# An antibody Fv against a DUF1127 protein

The target was a DUF1127 domain-containing protein from Roseobacteraceae.

Target sequence: MAQALNATTQTLGFADRFAEFRKNLADRWARYRVYQETLAELSHLDDRDLLDLGMSRSQIRQVALEAAYGN

Starting Fv, numbered sequentially along each chain: VH: QVHLVQSGAEVKEPGSSVTVSCKASGGKFSVVPYSWVRQAPGQGLEWMGGILPLLGKATSAQRFQGRVTFTADESTTTVYMDLSSLRSDDTAVYYCARTHQTRDSSGGYRPSSGFGSWGQGTLVTVSS VL: EIVMTQSPATLSLSSGERATLSCRASRSVDDRLAWYQQKPGQAPRLLIYDASNRATGFSARFAGSGSGTEFTLTISSLQSEDSAIYYCQQKESLLRFTFGQGTKVEIK

Folding the sequences together gives this model.
Amino acid sequence: MAQALNATTQTLGFADRFAEFRKNLADRWARYRVYQETLAELSHLDDRDLLDLGMSRSQIRQVALEAAYGN
Amino acid sequence: QVHLVQSGAEVKEPGSSVTVSCKASGGKFSVVPYSWVRQAPGQGLEWMGGILPLLGKATSAQRFQGRVTFTADESTTTVYMDLSSLRSDDTAVYYCARTHQTRDSSGGYRPSSGFGSWGQGTLVTVSS
Amino acid sequence: EIVMTQSPATLSLSSGERATLSCRASRSVDDRLAWYQQKPGQAPRLLIYDASNRATGFSARFAGSGSGTEFTLTISSLQSEDSAIYYCQQKESLLRFTFGQGTKVEIK
């Protein structure tokens, strides 16, 4: 009785939740790609260029994490 | 192909300020340096300074220190130059330029020595 | 600051001749040098980067050479469309550059 109505409601709610899940996963993937791209770009700078930015090579990972994830 | 589109020409009074914008499209923005280069009528190219949008890290040529500010907006992929205390010898075309990226031996990309993409230029005229 | 000095100021040659433009840096810049071509009313175009690499869209007639403090741009057979002002520019570091004053190339 109540379960037949719940099946229809769950189908609509499931589709919305699944779309939200996929969006959240895509957003996390996009941030990870920003991290990897930033890490790669800074790692290809020579020491002269890094010094111009006021950083050492040991700081590259931290800077890439901040660029991708905001802290 | 990276495209740089600048804001329109401006006519300014002495002592005022100007902001020139440069919108980038078609490439990486935050990890690539942008420079500003000006050219007075009949004169050569003069590097004014630049910015790496990633950290908002900017450098000015000594001649412009205290008068010029460079900023970047990652959400609009736009870099800005603000020049204050304008005088008649600031009349020039102002270009934005993006550092050329080249492949290194590891197959990645690094900045080369030059500017591979240039905006169309913005004429700023300071009336005398 | 690293000063870039170009010579000659003006180079006036006949079509088909070989043009040689010089650029000298006040301190070594290794190979961190670029050349630009600028025609009237246009933005500069990157011609040579890293001292000797030709940018896309330029004929093999253009060649860059040199390192350290002395650099040369050569145009092996000057064409009418090569009439322009040529600038050299050094990269000291990621966010520090200077330009030479330019060499005007014109066809007699």

None of these antibodies was made or assayed, and every structure and binding effect described is a computed prediction.

## CDR-H2 and the target's hydrophobic residues

The first variant, VH L54H+K57W, came out far behind the starting design in the prediction. In that parent, VH L54 lay against target T38 and A67, and VH K57 against target L53. The variant could not be placed reliably on the target, so its contacts are unknown. A polar imidazole may have suited the site poorly, or the bulky indole may have lacked room. The parent was retained.

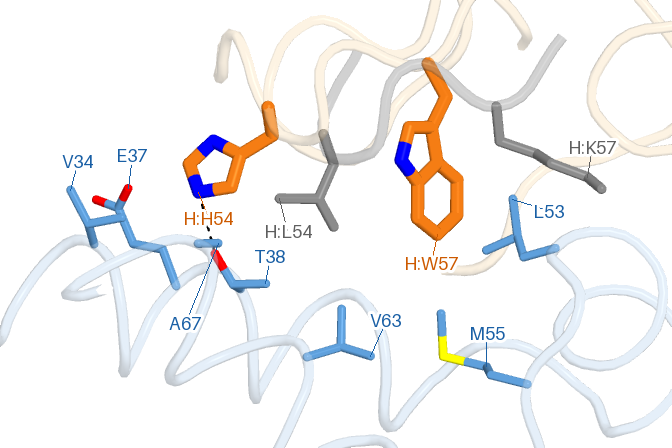
VH L54H+K57W near target T38, L53 and A67, with old side chains gray, new ones orange and target residues blue. Dashes in these pictures mark polar contacts in a single prediction; the discussion ignores those that don't recur across predictions.

## The CDR3 loops along target H44 to L53

VL S93A was predicted to be beneficial. The CDR-L3 serine had touched target R48 and D52 and formed a hydrogen bond with D52, whereas alanine kept only the packing against D52. That hydrogen bond was evidently dispensable, perhaps because it did not repay the cost of stripping water from the hydroxyl. This variant became the parent.

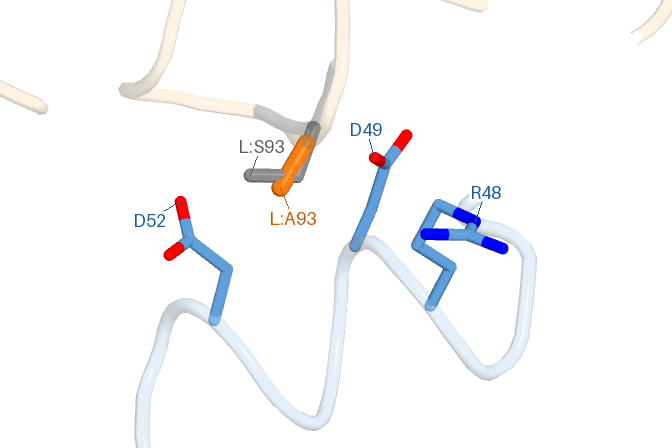
VL S93A with target R48, D49 and D52.

With VH G108Y + VL E92Q, the modelled interaction got weaker. The CDR-H3 tyrosine rested against target H44, which glycine had only grazed, but the hydrogen bond from VH D104 to H44 disappeared. In CDR-L3, glutamine lost the backbone hydrogen bond that E92 had made with target R48, while VL D30 gained a salt bridge to that arginine. The new contacts apparently did not offset the losses, and the pair was dropped.

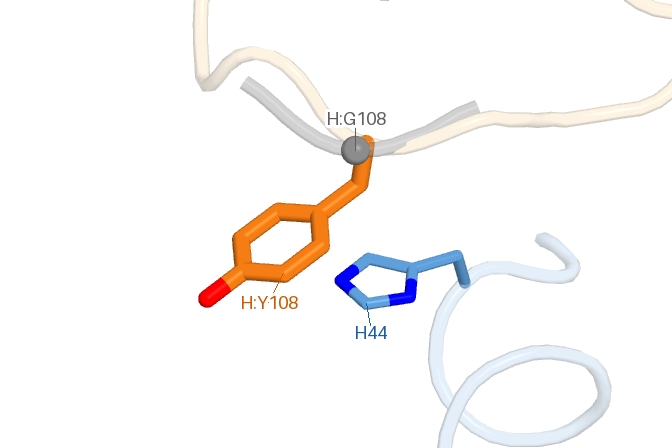
VH G108Y beside target H44.

VL A93H+L94Y ranked worse than the parent. VL L94 had fitted against target L45, D49 and L53, with backbone hydrogen bonds to D49 and D52. Tyrosine lay against target L51 and G54 instead, its backbone bonding to those of L51 and D52, while histidine reached L51 and hydrogen-bonded to D52. VH L52, L55 and K57 all lost target L53. The larger pair seems to have shifted the binding pose, and was not kept.

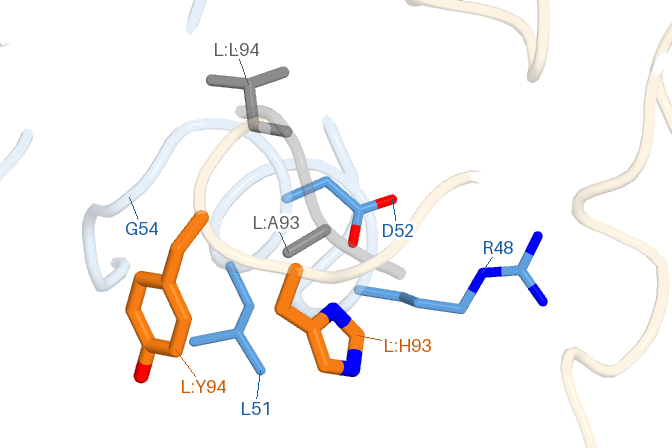
VL A93H+L94Y with target R48, L51, D52 and G54, the old binder superimposed on the new pose.

VL A93R was also inferior by the score, and was discarded. Arginine might have paired with target D52, but it left that residue for target L51. Despite some new heavy-chain contacts, VH L55 and K57 lost target L53, and VH P111 lost target L45. Position 93 appeared to need a small side chain for the surrounding hydrophobic contacts to stay in register.

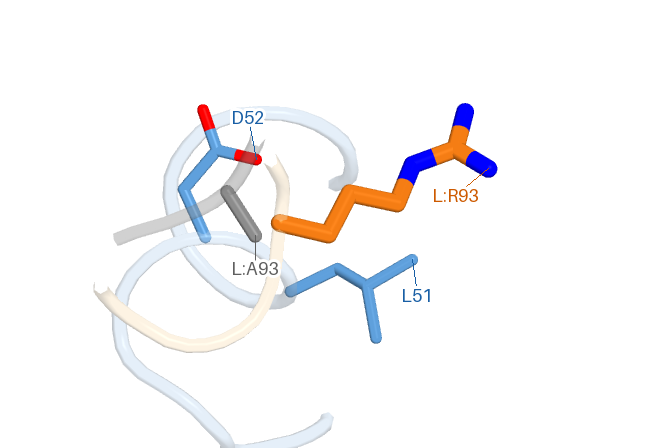
VL A93R with target L51 and D52, the old binder overlaid on the new pose.

## The heavy-chain face of the interface

VH L52F+T102I came out ahead in the prediction and became the parent. Leucine in CDR-H2 had contacted target L53, whereas phenylalanine spanned both L42 and L53. Position 102, in CDR-H3, made no lasting target contact with either side chain. VH K57 gained a hydrogen bond to the target D52 backbone and VH K28 settled against target E41, while VH L54 left target T38. A broad ring covering two leucines is a plausible source of the gain, but neither mutation was tried alone.

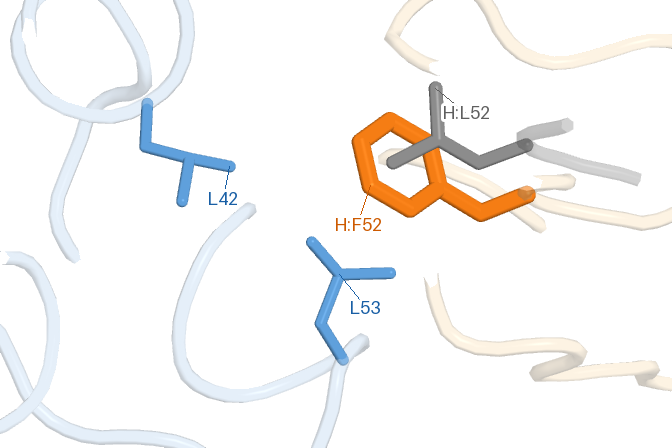
VH L52F with target L42 and L53.

VH R103Y was predicted to be neutral and was not adopted. Neither residue engaged the target steadily, although neighboring VH D104 gained packing against target H44. The positive charge at this CDR-H3 position seemed to contribute little.

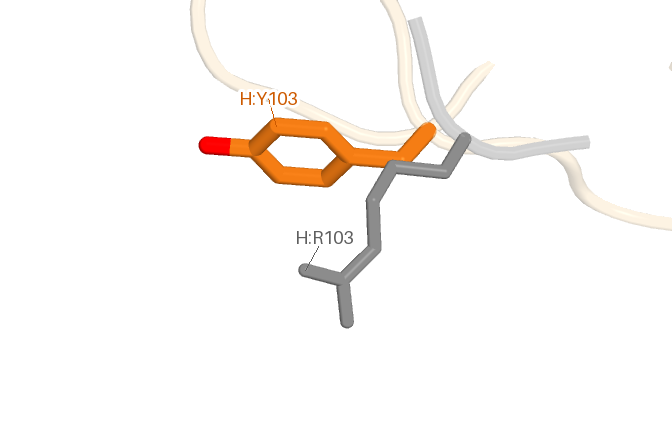
VH R103Y, with no target residue close enough to show.

The modelled interaction weakened with VH S106K+Y109R, so the parent stayed. In CDR-H3, S106 had brushed target H44, and Y109 both E41 and H44. Lysine made no stable contact, and arginine only skimmed H44, forming no salt bridge with E41. VH K28 lost its own salt bridge to target E41 and VH F52 lost target L42, which may have outweighed new contacts by VH V31 and L54.

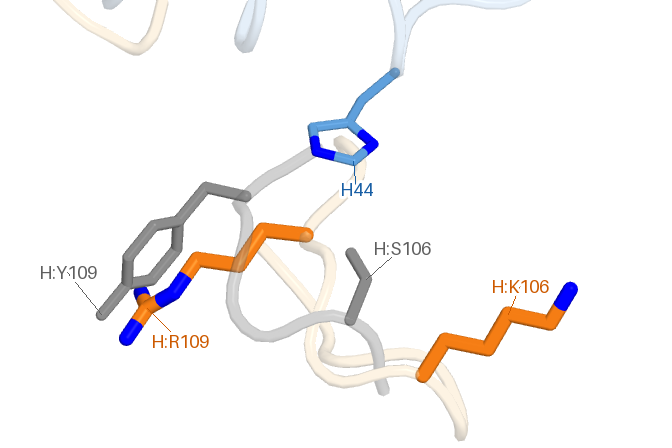
VH S106K+Y109R near target H44.

VH K57H ranked level with the parent and was set aside. Histidine reproduced both of lysine's contacts, the hydrogen bond to the target D52 backbone and the packing against target L53. Either side chain can donate a hydrogen bond and offer some nonpolar surface, so a full positive charge appeared unnecessary.

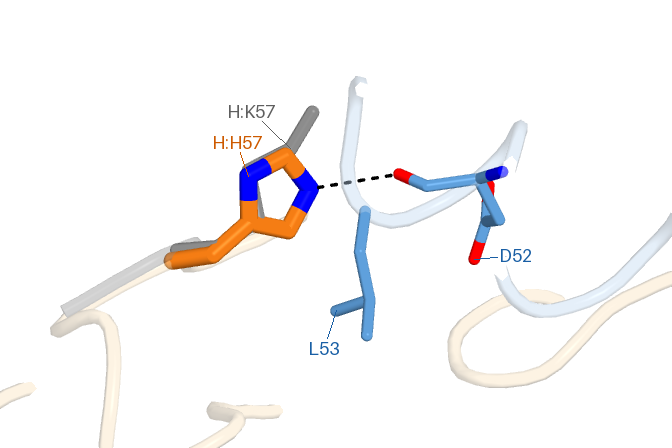
VH K57H with target D52 and L53.

## CDR-L3 beside target R48, D49 and D52

VL E92D left the predicted interaction essentially unchanged. Aspartate kept the backbone hydrogen bond to target R48 and added a salt bridge to it, while VH K57 lost its bond to target D52. These changes may have cancelled, or the ion pair may have been worth little in competition with water. The parent's glutamate was retained.

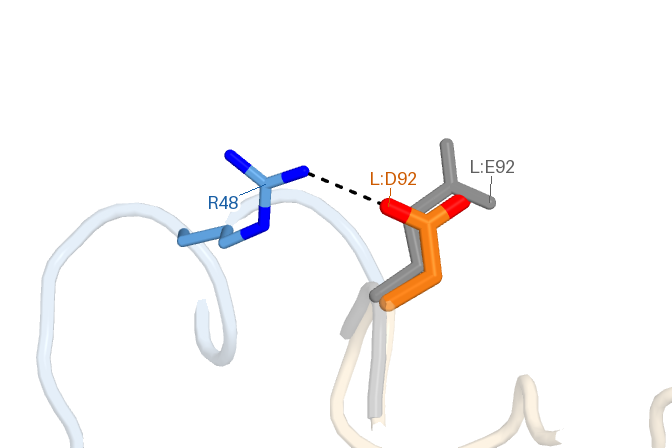
VL E92D beside target R48.

VL L94I+L95F was predicted to be deleterious and was not carried forward. Isoleucine touched target D49, D52 and L53, but lacked leucine's contact with target L45 and its backbone hydrogen bond to D52. Phenylalanine preserved the backbone bond from position 95 to target D52 and added nothing, while VH K57 lost its bond to the same residue. Branching nearer the backbone may have spoiled the fit at 94, although an effect of phenylalanine cannot be excluded.

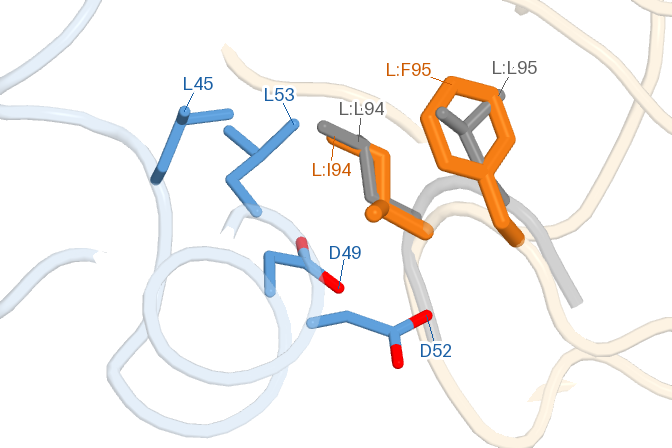
VL L94I+L95F with target L45, D49, D52 and L53.

## Heavy-chain positions at the margin

VH P33A was superior by the score and became the parent. Neither proline nor alanine at this CDR-H1 position held a steady target contact. VH L54 gained contact with target L42, while the hydrogen bonds from VH K57 to target D52 and from the VL E92 backbone to target R48 were lost. Removing the rigid proline may have let the neighboring loops settle differently, but the contacts alone do not explain the gain.

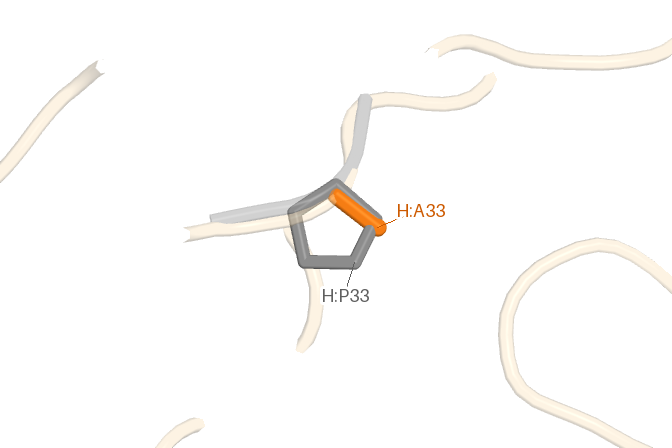
VH P33A, with no target residue near enough to draw.

VH Y109L came out even with the parent in the prediction and was not kept. Leucine, like tyrosine, made only glancing contact with target E41 and H44, suggesting that neither the ring nor its hydroxyl was needed.

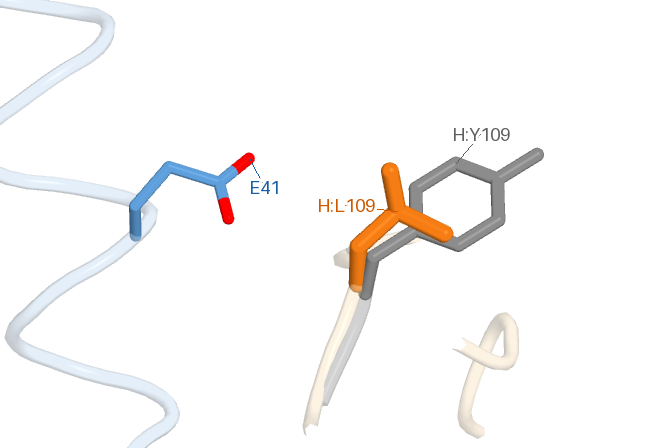
VH Y109L near target E41.

## The surroundings of target L53

VL L94R ranked worse, leaving the parent in place. Leucine's contacts with target L45, D49 and L53 vanished, along with its backbone hydrogen bonds, and arginine only grazed target D52. VH L55 moved from target L53 to M55 and V63, VH F52 lost target L42, and VH P111 lost target L45. This single mutation suggested that position 94 anchored the pose through its nonpolar fit, which a positive charge could not replace despite the nearby aspartates.

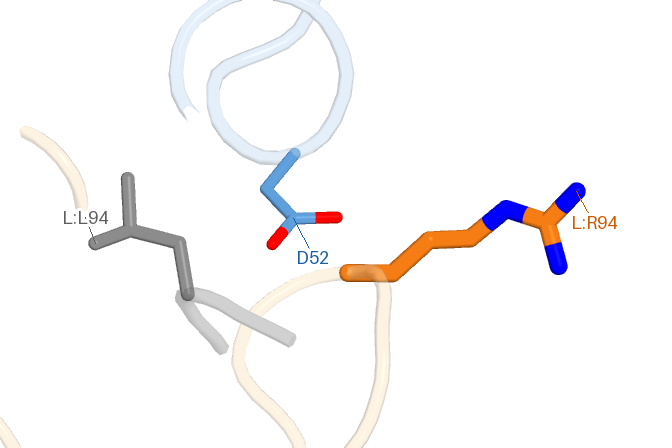
VL L94R with target D52, the old binder superimposed on the new pose.

VH L55D + VL R96G was predicted to be strongly deleterious and was discarded. In the parent, VH L55 leaned on target L53, and VL R96 lay against target D52 and formed a salt bridge with it. The variant had no dependable modelled arrangement on the target. Placing a carboxylate beside a leucine and removing the partner of an aspartate could each have been costly, but their shares could not be separated.

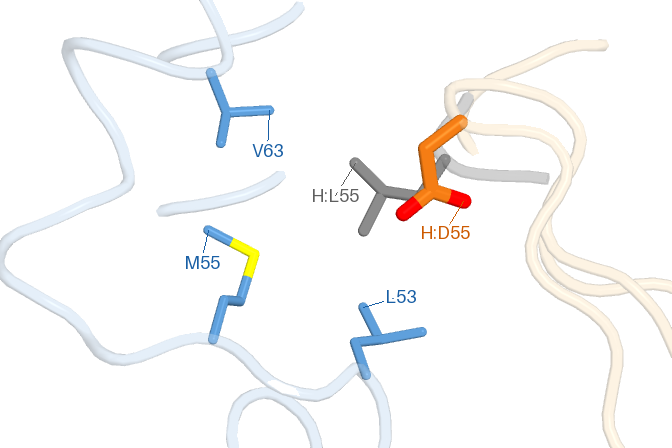
VH L55D near target L53, M55 and V63, the variant overlaid on the earlier design's pose.

## The edges at target E37 to E41 and R48

VH V31Y was neutral in the prediction and was not adopted. The CDR-H1 valine had contacted target T38 and E41. Tyrosine kept both, reached target E37, and hydrogen-bonded to E37 and T38. These polar groups can bond equally well to water, which may explain why the extra contacts brought no advantage.

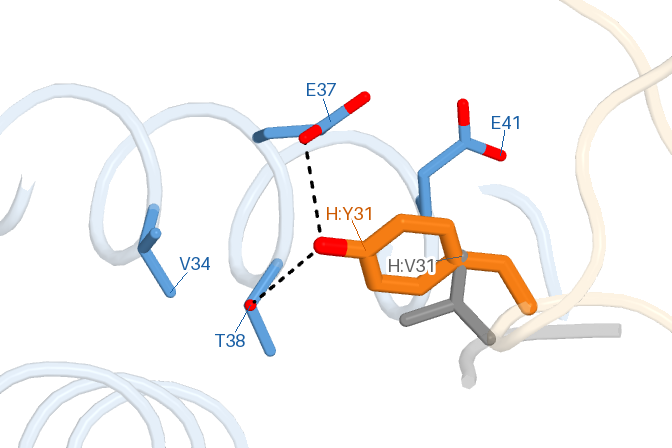
VH V31Y with target V34, E37, T38 and E41.

VL E92G ranked about the same as the parent, which was retained. Glutamate had only brushed target R48 in this parent. Glycine made a backbone hydrogen bond to it, while the salt bridge between VL R96 and target D52 was lost. Together with the aspartate variant, this suggested that the side chain at 92 mattered little.

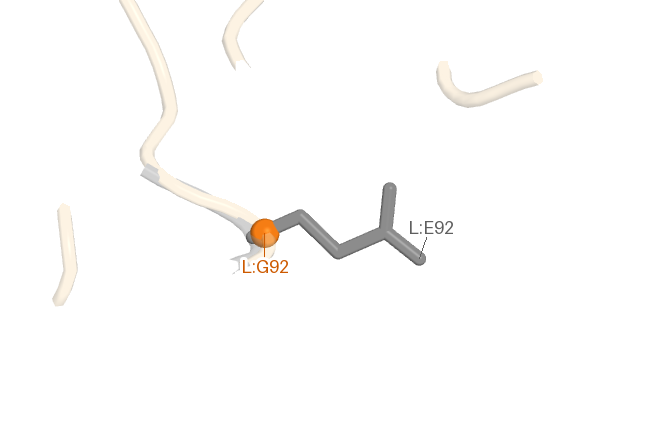
VL E92G, with no target residue close enough to show.

## What the target asks of a binder

The best design carried VH P33A+L52F+T102I and VL S93A. It came out far ahead of the starting Fv in the prediction, and its interface was modelled with confidence.

Final sequence: VH: QVHLVQSGAEVKEPGSSVTVSCKASGGKFSVVAYSWVRQAPGQGLEWMGGIFPLLGKATSAQRFQGRVTFTADESTTTVYMDLSSLRSDDTAVYYCARTHQIRDSSGGYRPSSGFGSWGQGTLVTVSS VL: EIVMTQSPATLSLSSGERATLSCRASRSVDDRLAWYQQKPGQAPRLLIYDASNRATGFSARFAGSGSGTEFTLTISSLQSEDSAIYYCQQKEALLRFTFGQGTKVEIK

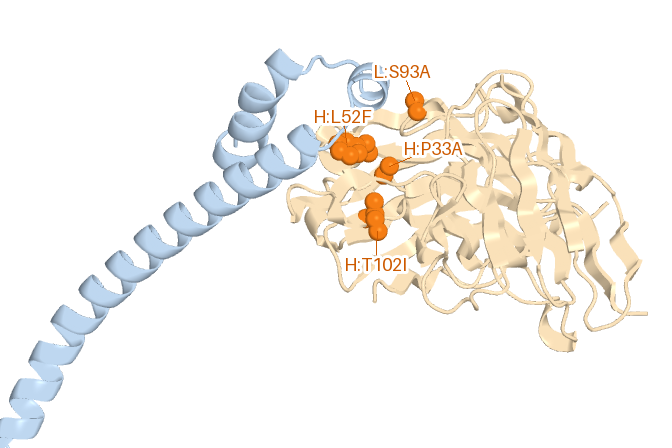
The final complex, with the target pale blue, the binder pale orange and side chains that differ from the start shown as orange spheres.

The predictions favor nonpolar coverage of target L42, L45 and L53. Leucine at VL 94 reached L45 and L53 while its backbone bonded to D49 and D52, and every variant that replaced it ranked worse. VH F52, introduced together with VH I102, spanned L42 and L53, supported by VH L54, L55 and K57, with VH P111 against L45. Alanine was favored at both VL 93 and VH 33.

Polar partners complemented this patch in the final model: VH K28 with target E41, VL K91 with D49, VL R96 with D52, and VH D104 with H44. Their individual worth was not isolated. VH 31, 103 and 109 and VL 92 accepted some substitutions without predicted gain, as did VH 57 with histidine.

The predictions argue against arginine at VL 93 or 94 and, on the evidence of paired mutations only, against bulky rings at those positions or polar replacements for VH L54 and L55. Added hydrogen bonds and salt bridges did not by themselves improve the ranking, so the models favor securing the fit around the target's leucines first.